# Nanobody recognition of a Peribacillus putative quinol monooxygenase

The surface covered by this nanobody (VHH) combines a strand near the target's C terminus, the loops at either end of it, part of an N-terminal strand and an adjoining helical patch. The target is a putative quinol monooxygenase from Peribacillus, possibly a single domain of that protein. All structures and binding outcomes described here come from computation, not measurement.

Target sequence: MITMHGYMKINKDHRTEFLEKVKDVIAASRAETGNISYNLYENTQEQNHFVMLEEWQDEEAIEIHGKTEHFQNFLKLAQSFLLEAPVIKRIS

Starting nanobody: EVQLVESGGGLVQPGGSLRLSCAASGRTSRILAMAWFRQAPGQEREFVAGIDLLAGFTLYADSVRGRFTNSRDNSKNTLYLQMNSLRAEDTAVYYCAASETLRLDLRLMLPAVDYWGQGTLVTVSS

In silico complex, binder last:
């Protein structure tokens, strides 16, 4: 089991659109065979600062996820929502 | 543990070309980003070119855009830097870098680099 964190700082003017669009990538990512969990959390002390907490079966599952259309499309759309480029970290 | 070994440096005349290679070994499956940096004498290490290993995007420093091309072996174990139209100001030690953290603006990768190669010297001189 591998844990990944995706950090996103959202422009407040795009919060509603971000939350609508992120539902699509969450649903599609959870449907991937190698996905164990895929959940979005918000920092209660810093509004619009989000982290995607992801659990994957193995490194192959992560590689497949990175090449999916839903992940790549979400990254392209994120440019309009984000204050800065996302940070993705492998935790385990 | 990941090891990075650069090769392909050397002496070349202005306008010439070189191809650098970075062979990665060890636990390379943890790597989310790879990049080339360079350091000229008396200067700070600067970003040259990078690749996002999750989405496959590449990004170039403005000073090398159109002259340098970053590419990968299909095995994902080797990163290449094709350097064309070389200039005296390209003279530097070139370093391969890798990280388990992906900053999607690869120009900001430096603080997140986990692994460095030993460097390969490129000298552009007539």
């Amino acid at each position: 089991m591998i844990t990944m964190h995706g950090y996103m700082k959202i422009n407040k003017d795009h919060r509603t659109e971000f939350l609508e669009k992120v539902k699509d990538v969450i649903a599609a990512s959870r449907a991937e065979t190698g996905n164990i969990s895929y959940n979005l959390y918000e920092n209660t002390q810093e509004q619009n600062h989000f982290v995607m907490l992801e659990e994957w079966q193995d490194e192959e599952a992560i590689e497949i996820h990175g090449k999916t259309e839903h992940f790549q499309n979400f990254l392209k759309l994120a440019q309009s929502f984000l204050l800065e480029a996302p940070v993705i970290k492998r935790i385990s | 543990e990941v090891q990075l070994v650069e090769s392909g440096g050397g002496l070349v005349q202005p306008g010439g070309s070189l191809r650098l290679s970075c062979a990665a070994s060890g636990r390379t499956s943890r790597i989310l980003a790879m990049a080339w940096f360079r350091q000229a004498p008396g200067q700070e290490r600067e970003f040259v070119a990078g690749i996002d290993l999750l989405a496959g995007f590449t990004l170039y420093a403005d000073s090398v855009r159109g002259r340098f091309t970053n590419s990968r072996d299909n095995s994902k174990n080797t990163l290449y830097l094709q350097m064309n139209s070389l200039r005296a100001e390209d003279t530097a030690v070139y370093y391969c870098a890798a990280s388990e953290t992906l900053r999607l603006d690869l120009r900001l990768m430096l603080p997140a680099v986990d692994y460095w190669g030993q460097g390969t010297l490129v000298t552009v001189s007539s």

Numbering runs sequentially along each chain and follows no antibody scheme. At the start, the binder's CDR3 lies along target residues Pro86 to Arg90 and forms backbone hydrogen bonds with them. CDR1 touches the target's Met4 and Ile88, while CDR2 reaches its Ile62, Gly66 and Phe71. Each step alters the reference, meaning the best design up to that point.

## CDR3 and CDR1 along the C-terminal strand

Step 1 assesses L104V, and its predicted binding is far stronger than that of the starting design. In CDR3, Leu104 packs against the target's Leu75 and Pro86. Val104 gives up Leu75, rests on Ala85 and Pro86, and keeps the backbone hydrogen bond to Pro86. Valine is shorter and favors an extended backbone, so it may sit more easily where the strand begins. This variant becomes the reference.

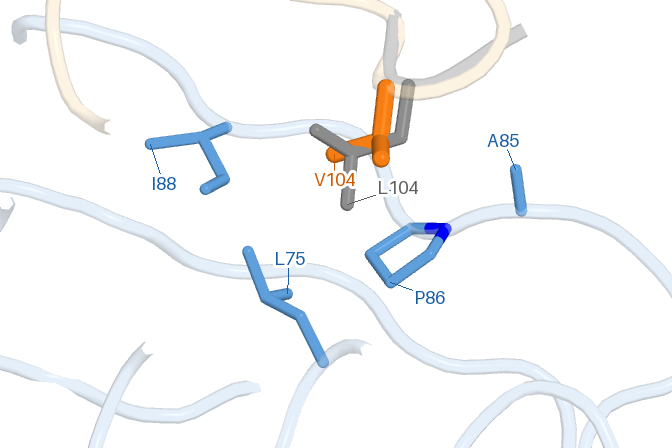
L104V near target Leu75, Ala85, Pro86 and Ile88, with the old side chain gray, the new one orange and target residues blue. In every panel, a dashed line is a polar contact in that particular model; the description keeps to bonds found in a majority of the models.

In step 2, A112S leaves predicted target engagement comparable to the reference. Neither alanine nor serine at this CDR3 position makes a lasting contact, so the added hydroxyl has no evident partner on the target. Ala112 stays.

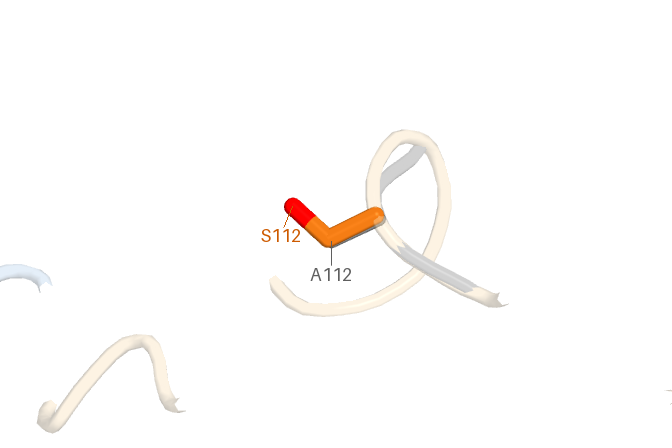
A112S, with no target residue near enough to be drawn.

The short version for step 3, L32W/L102H: much worse predicted binding. In the reference, CDR1 Leu32 lies against the target's Met4, Ile88, Lys89 and Arg90, while CDR3 Leu102 packs on Ile88 and hydrogen bonds to its backbone. The variant has no reliable bound structure. Tryptophan may be too bulky, or histidine too polar beside Ile88, but their effects cannot be separated. Both leucines stay.

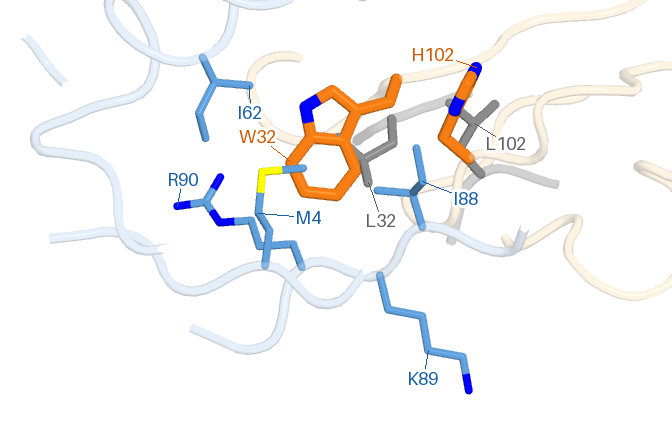
L32W/L102H with target Met4, Ile62, Ile88, Lys89 and Arg90.

Step 4 tests V104G/P111E, whose binding is predicted to be far weaker than the reference's. Glycine removes the side chain that rests on the target's Ala85 and Pro86. Pro111 has no stable target contact, although replacing it could loosen CDR3. The complex can no longer be modelled with confidence, and either change could be responsible. Neither is kept.

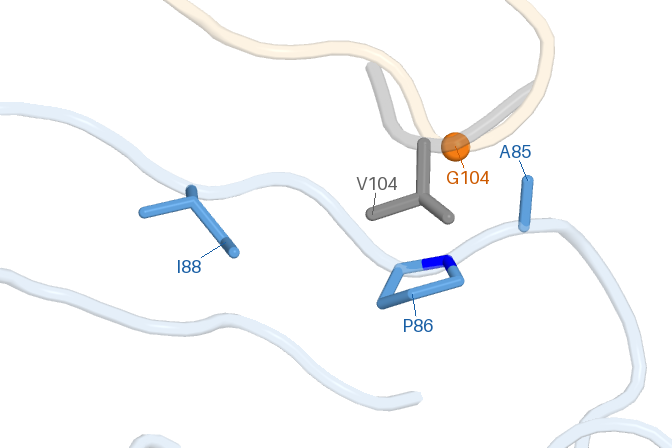
V104G beside target Ala85, Pro86 and Ile88.

In step 5, R30H sharply reduces predicted engagement. CDR1 Arg30 sits near the target's Arg90, which looks unfavorable on charge alone. However, it also packs against that residue and hydrogen bonds to the backbone of the target's Ser92. With histidine, no dependable binding geometry emerges. Arginine's reach and hydrogen bonding appear to outweigh the repulsion, and Arg30 stays.

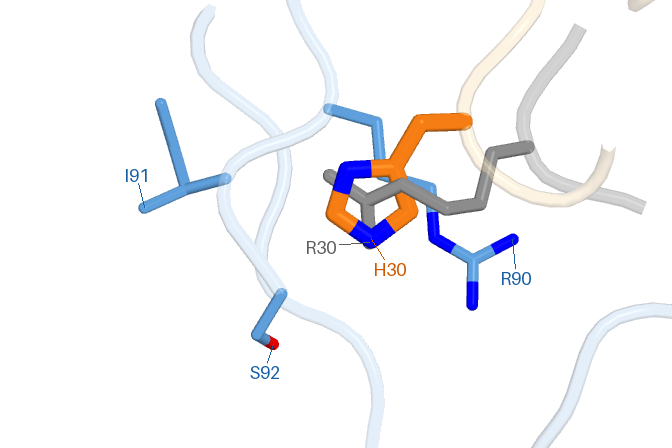
R30H with target Arg90, Ile91 and Ser92.

## CDR2 at the helical patch

For step 6, A55I/F57Y, the prediction is much worse binding. In the reference, Ala55 makes a backbone hydrogen bond to the target's Gln72, and Phe57 packs on the same residue. Ile55 instead lies against Gly66 and Phe71, Tyr57 finds no steady partner, and the binder's Leu54 loses Gly66. The added bulk may shift CDR2 on the helices, though the cost cannot be assigned to one change. The pair is dropped.

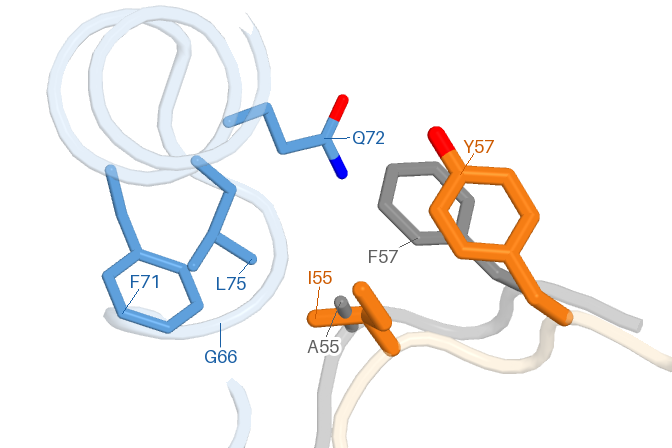
A55I/F57Y with target Gly66, Phe71, Gln72 and Leu75.

## The middle of the strand pairing

Step 7 assesses T101D, and its modelled binding is far weaker than the reference's. CDR3 Thr101 packs against the target's Lys89, between two binder residues that hydrogen bond to the strand. Aspartate might seem a natural partner for lysine, yet the variant cannot be placed confidently on the target. Threonine's branched, polar side chain may support the local backbone in a way aspartate cannot. Thr101 stays.

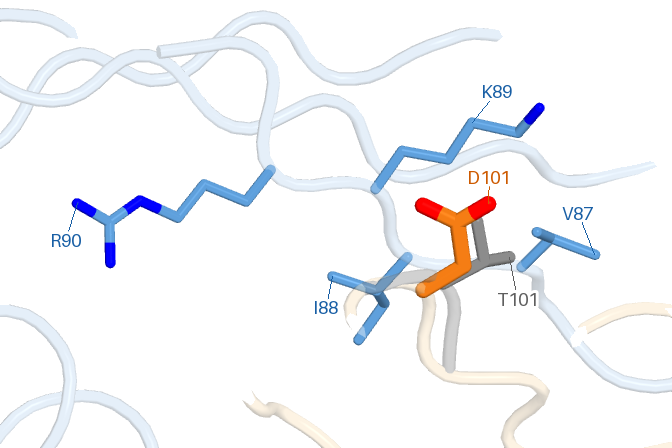
T101D along target Val87, Ile88, Lys89 and Arg90.

In step 8, L102V greatly lowers predicted engagement. Valine retains both the packing and the backbone hydrogen bond that leucine makes with the target's Ile88. Farther away, the binder's Phe57 loses its contact with the target's Gln72. The shorter side chain may seat the nanobody differently, but these contacts do not explain so large a drop. Leu102 stays.

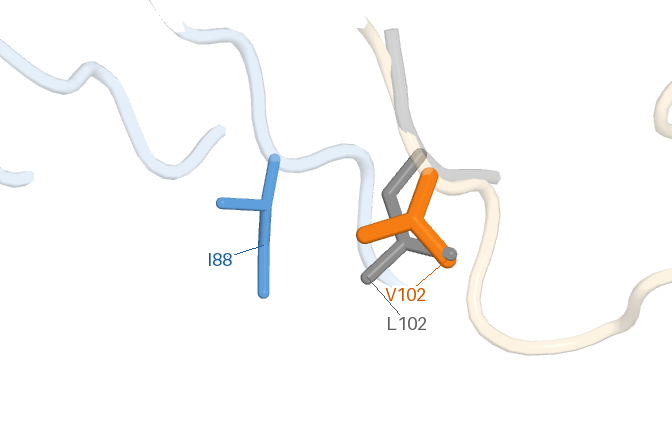
L102V beside target Ile88.

## CDR1 near Glu59 and the outer part of CDR3

The short version for step 9, S29P/I31L: better predicted binding. In CDR1, Ser29 packs on and hydrogen bonds to the target's Glu59, and makes a backbone hydrogen bond to its Arg90. Pro29 keeps only the Glu59 packing, and position 31 has no persistent target contact with either side chain. The contacts do not account for the gain, which might come from loop shape and belongs to the pair. Both changes enter the reference.

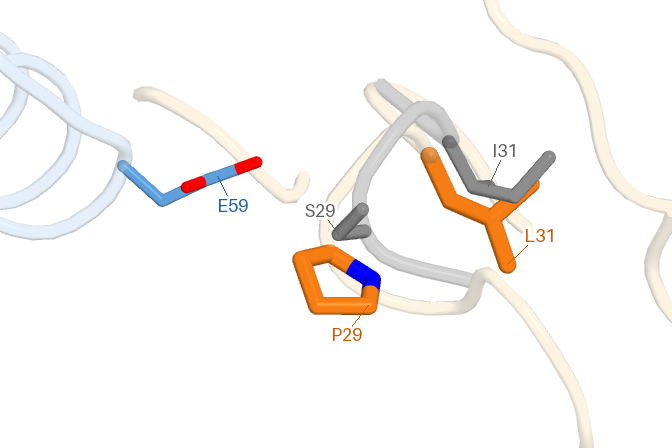
S29P/I31L near target Glu59.

Step 10 tests P111L, whose predicted binding is on par with the reference. Neither residue engages the target steadily, and this part of CDR3 apparently manages without proline's rigid ring. With nothing gained, Pro111 stays.

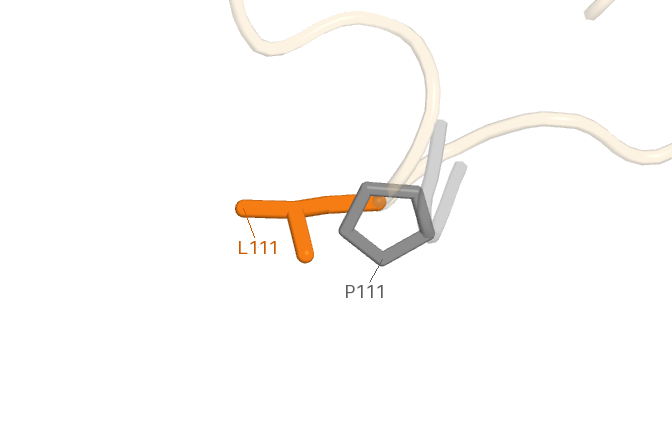
P111L, with no target residue within drawing range.

## CDR2 around Phe71 and Gln72

In step 11, A55G reduces predicted engagement. The backbone hydrogen bond from Ala55 to the target's Gln72 disappears, and glycine only grazes Gly66 and Gln72. A backbone bond needs no side chain directly, but alanine's methyl group probably limits flexibility enough to keep it aligned. Ala55 stays.

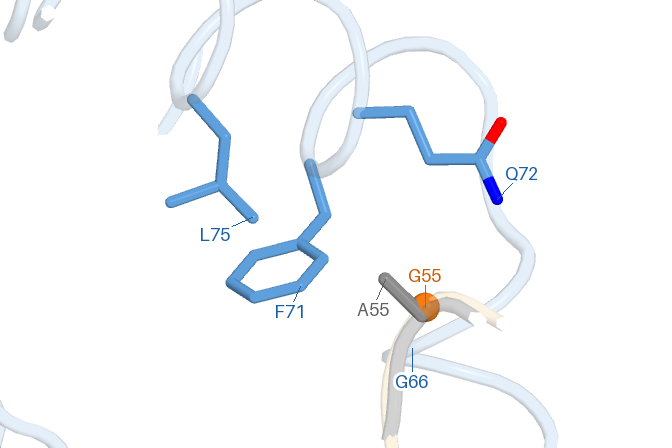
A55G with target Gly66, Phe71, Gln72 and Leu75.

For step 12, L54I, the prediction is worse binding. Leu54 spans the target's Ile62, Gly66, Phe71 and Ile88, linking the helical patch to the strand. Isoleucine keeps Phe71 and Ile88 but loses Ile62 and Gly66. The two side chains are equal in size, so branching nearer the backbone probably fits this hydrophobic surface less well. Leu54 stays.

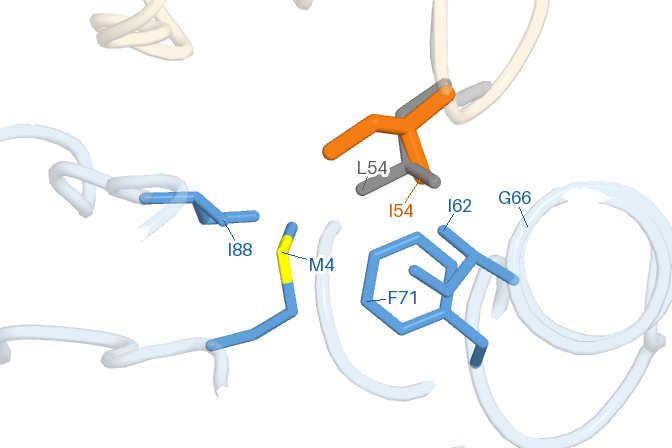
L54I among target Met4, Ile62, Gly66, Phe71 and Ile88.

## The strand and its flanking contacts

Step 13 assesses T101V, and its computed binding is far weaker than the reference's. Valine still packs on the target's Lys89, but the binder's Glu100 loses its backbone hydrogen bond to Arg90, and the binder's Arg103 comes off Val87. Valine has threonine's shape without its hydroxyl. Together with T101D, this suggests that the pairing needs both the branch and the neutral polar group. Thr101 stays.

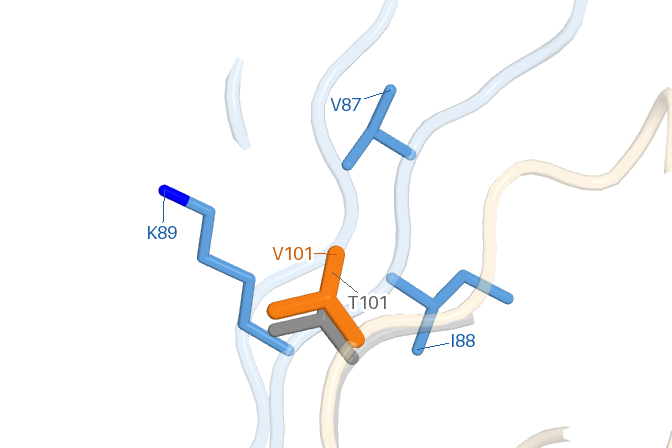
T101V along target Val87, Ile88 and Lys89.

In step 14, L32P/D105E heavily reduces predicted engagement, leaving no credible bound structure. Proline replaces the leucine that covers the target's Met4 and Ile88 to Arg90, and it also constrains the CDR1 backbone. CDR3 Asp105 only brushes the target's Ala85. Position 32 is the likelier cause given its contacts, but this pair does not isolate it. Neither change is kept.

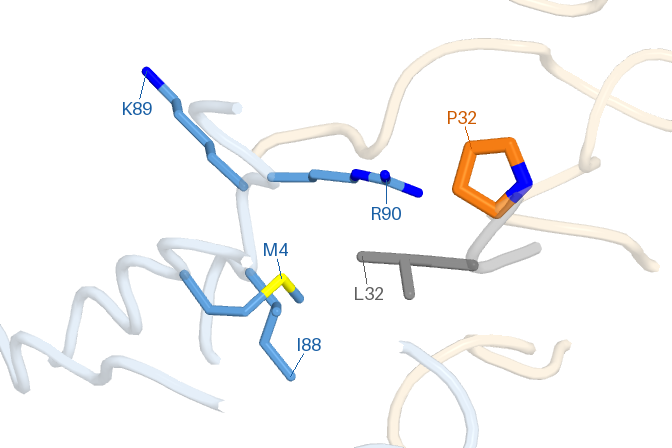
L32P with target Met4, Ile88, Lys89 and Arg90.

The short version for step 15, P29S/V104L: much worse predicted binding. Both changes restore starting residues. Ser29 regains its hydrogen bonds to the target's Glu59 and Arg90. Leu104 keeps its hold on Pro86 and trades Ala85 for Leu75 and Ile88, while the binder's Ala55 loses its bond to Gln72. Added contacts evidently need not make a better fit. Step 1 points toward Leu104 as a cause, though serine may contribute. The reference is unchanged.

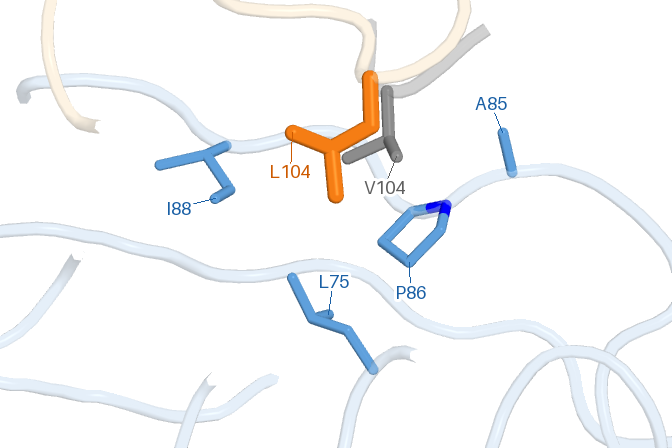
V104L with target Leu75, Ala85, Pro86 and Ile88.

## The rim of the interface and the patch around Met4

Step 16 tests F57G, whose binding is predicted to be stronger than the reference's. By this point, CDR2 Phe57 makes only glancing contact with the target's Gln72, and glycine makes no steady contact. Direct interactions therefore do not explain the gain. Removing a little-used ring, or freeing the backbone, may help CDR2 settle. Gly57 enters the reference.

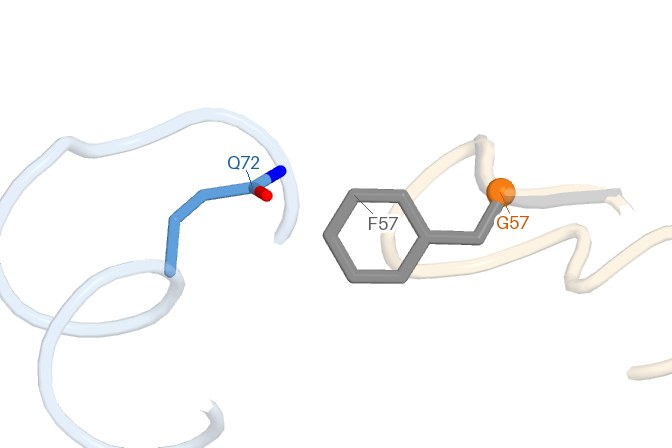
F57G near target Gln72.

In step 17, P29S/L110G leaves predicted engagement about level with the reference. Ser29 keeps the packing on the target's Glu59 and restores the hydrogen bonds to Glu59 and Arg90. CDR3 position 110 makes no lasting target contact as leucine or glycine. Unless the changes offset each other, proline is not essential at position 29, which also supports Leu104 as the main problem in step 15. The pair is not adopted.

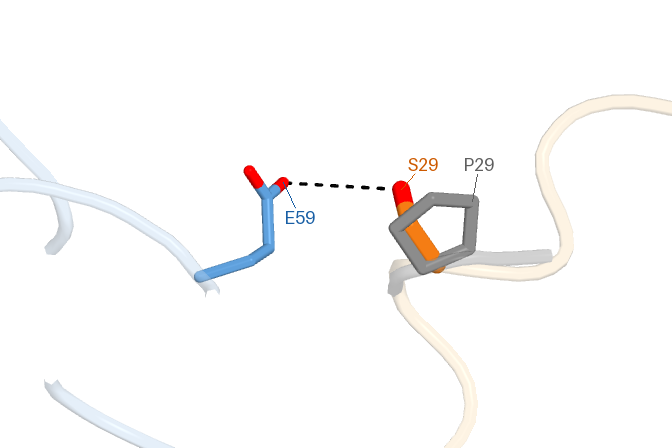
P29S beside target Glu59.

For step 18, L32A, the prediction is much worse binding. Alanine is too short to cover the target's Met4, Ile88, Lys89 and Arg90 as leucine does, and no trustworthy complex results. This single change shows that position 32 matters in its own right, probably by filling the space over Met4 and Ile88. Leu32 stays.

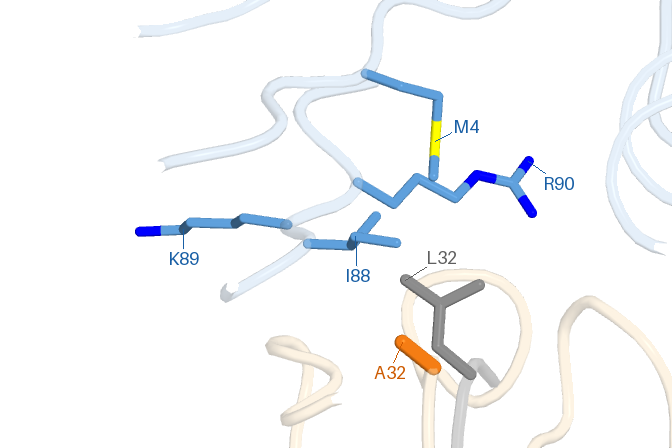
L32A with target Met4, Ile88, Lys89 and Arg90.

## The whole interface

The best design overall comes from step 16 and carries S29P/I31L/F57G/L104V. Its interface is modelled with confidence, and its predicted binding is far better than that of the starting nanobody.

Final nanobody: EVQLVESGGGLVQPGGSLRLSCAASGRTPRLLAMAWFRQAPGQEREFVAGIDLLAGGTLYADSVRGRFTNSRDNSKNTLYLQMNSLRAEDTAVYYCAASETLRVDLRLMLPAVDYWGQGTLVTVSS

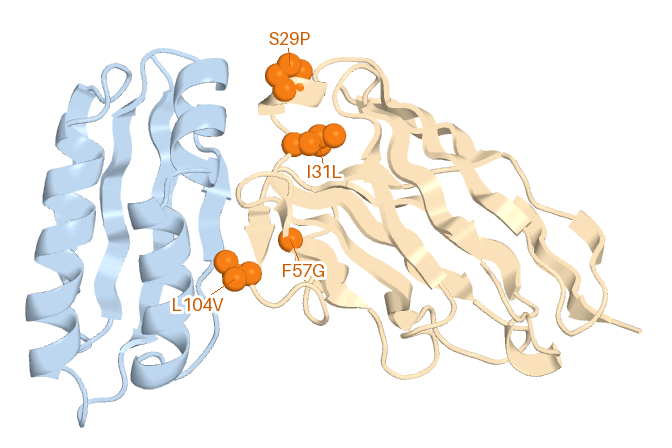
The final complex, with the target pale blue, the binder pale orange and side chains that differ from the start shown as orange spheres.

## What the target wants from a binder

The predictions favor a CDR3 that pairs with the target's C-terminal strand, with backbone hydrogen bonds from binder positions 100, 102 and 104 to the target's Arg90, Ile88 and Pro86. Along this stretch they prefer threonine at 101 against Lys89, leucine at 102 against Ile88, and a compact valine at 104 over Ala85 and Pro86.

The target's Ile88 is the hydrophobic center, shared by the binder's Leu32, Leu54 and Leu102. Leu32 extends that packing to Met4, and Leu54 extends it to Gly66 and Phe71. At the edges, the predictions favor arginine at binder position 30 to reach the target's Ser92, alanine at 55 beside its Gln72, and glycine over phenylalanine at 57. Binder positions 111 and 112 tolerate the single changes tried, without predicted gain.

The changes to avoid are shortening or rebranching the central leucines, replacing Thr101 with aspartate or valine, and replacing Arg30 with histidine. Here, both charge-based reasoning and seemingly conservative swaps can mislead, and the predictions favor side chains that preserve the close fit along the strand.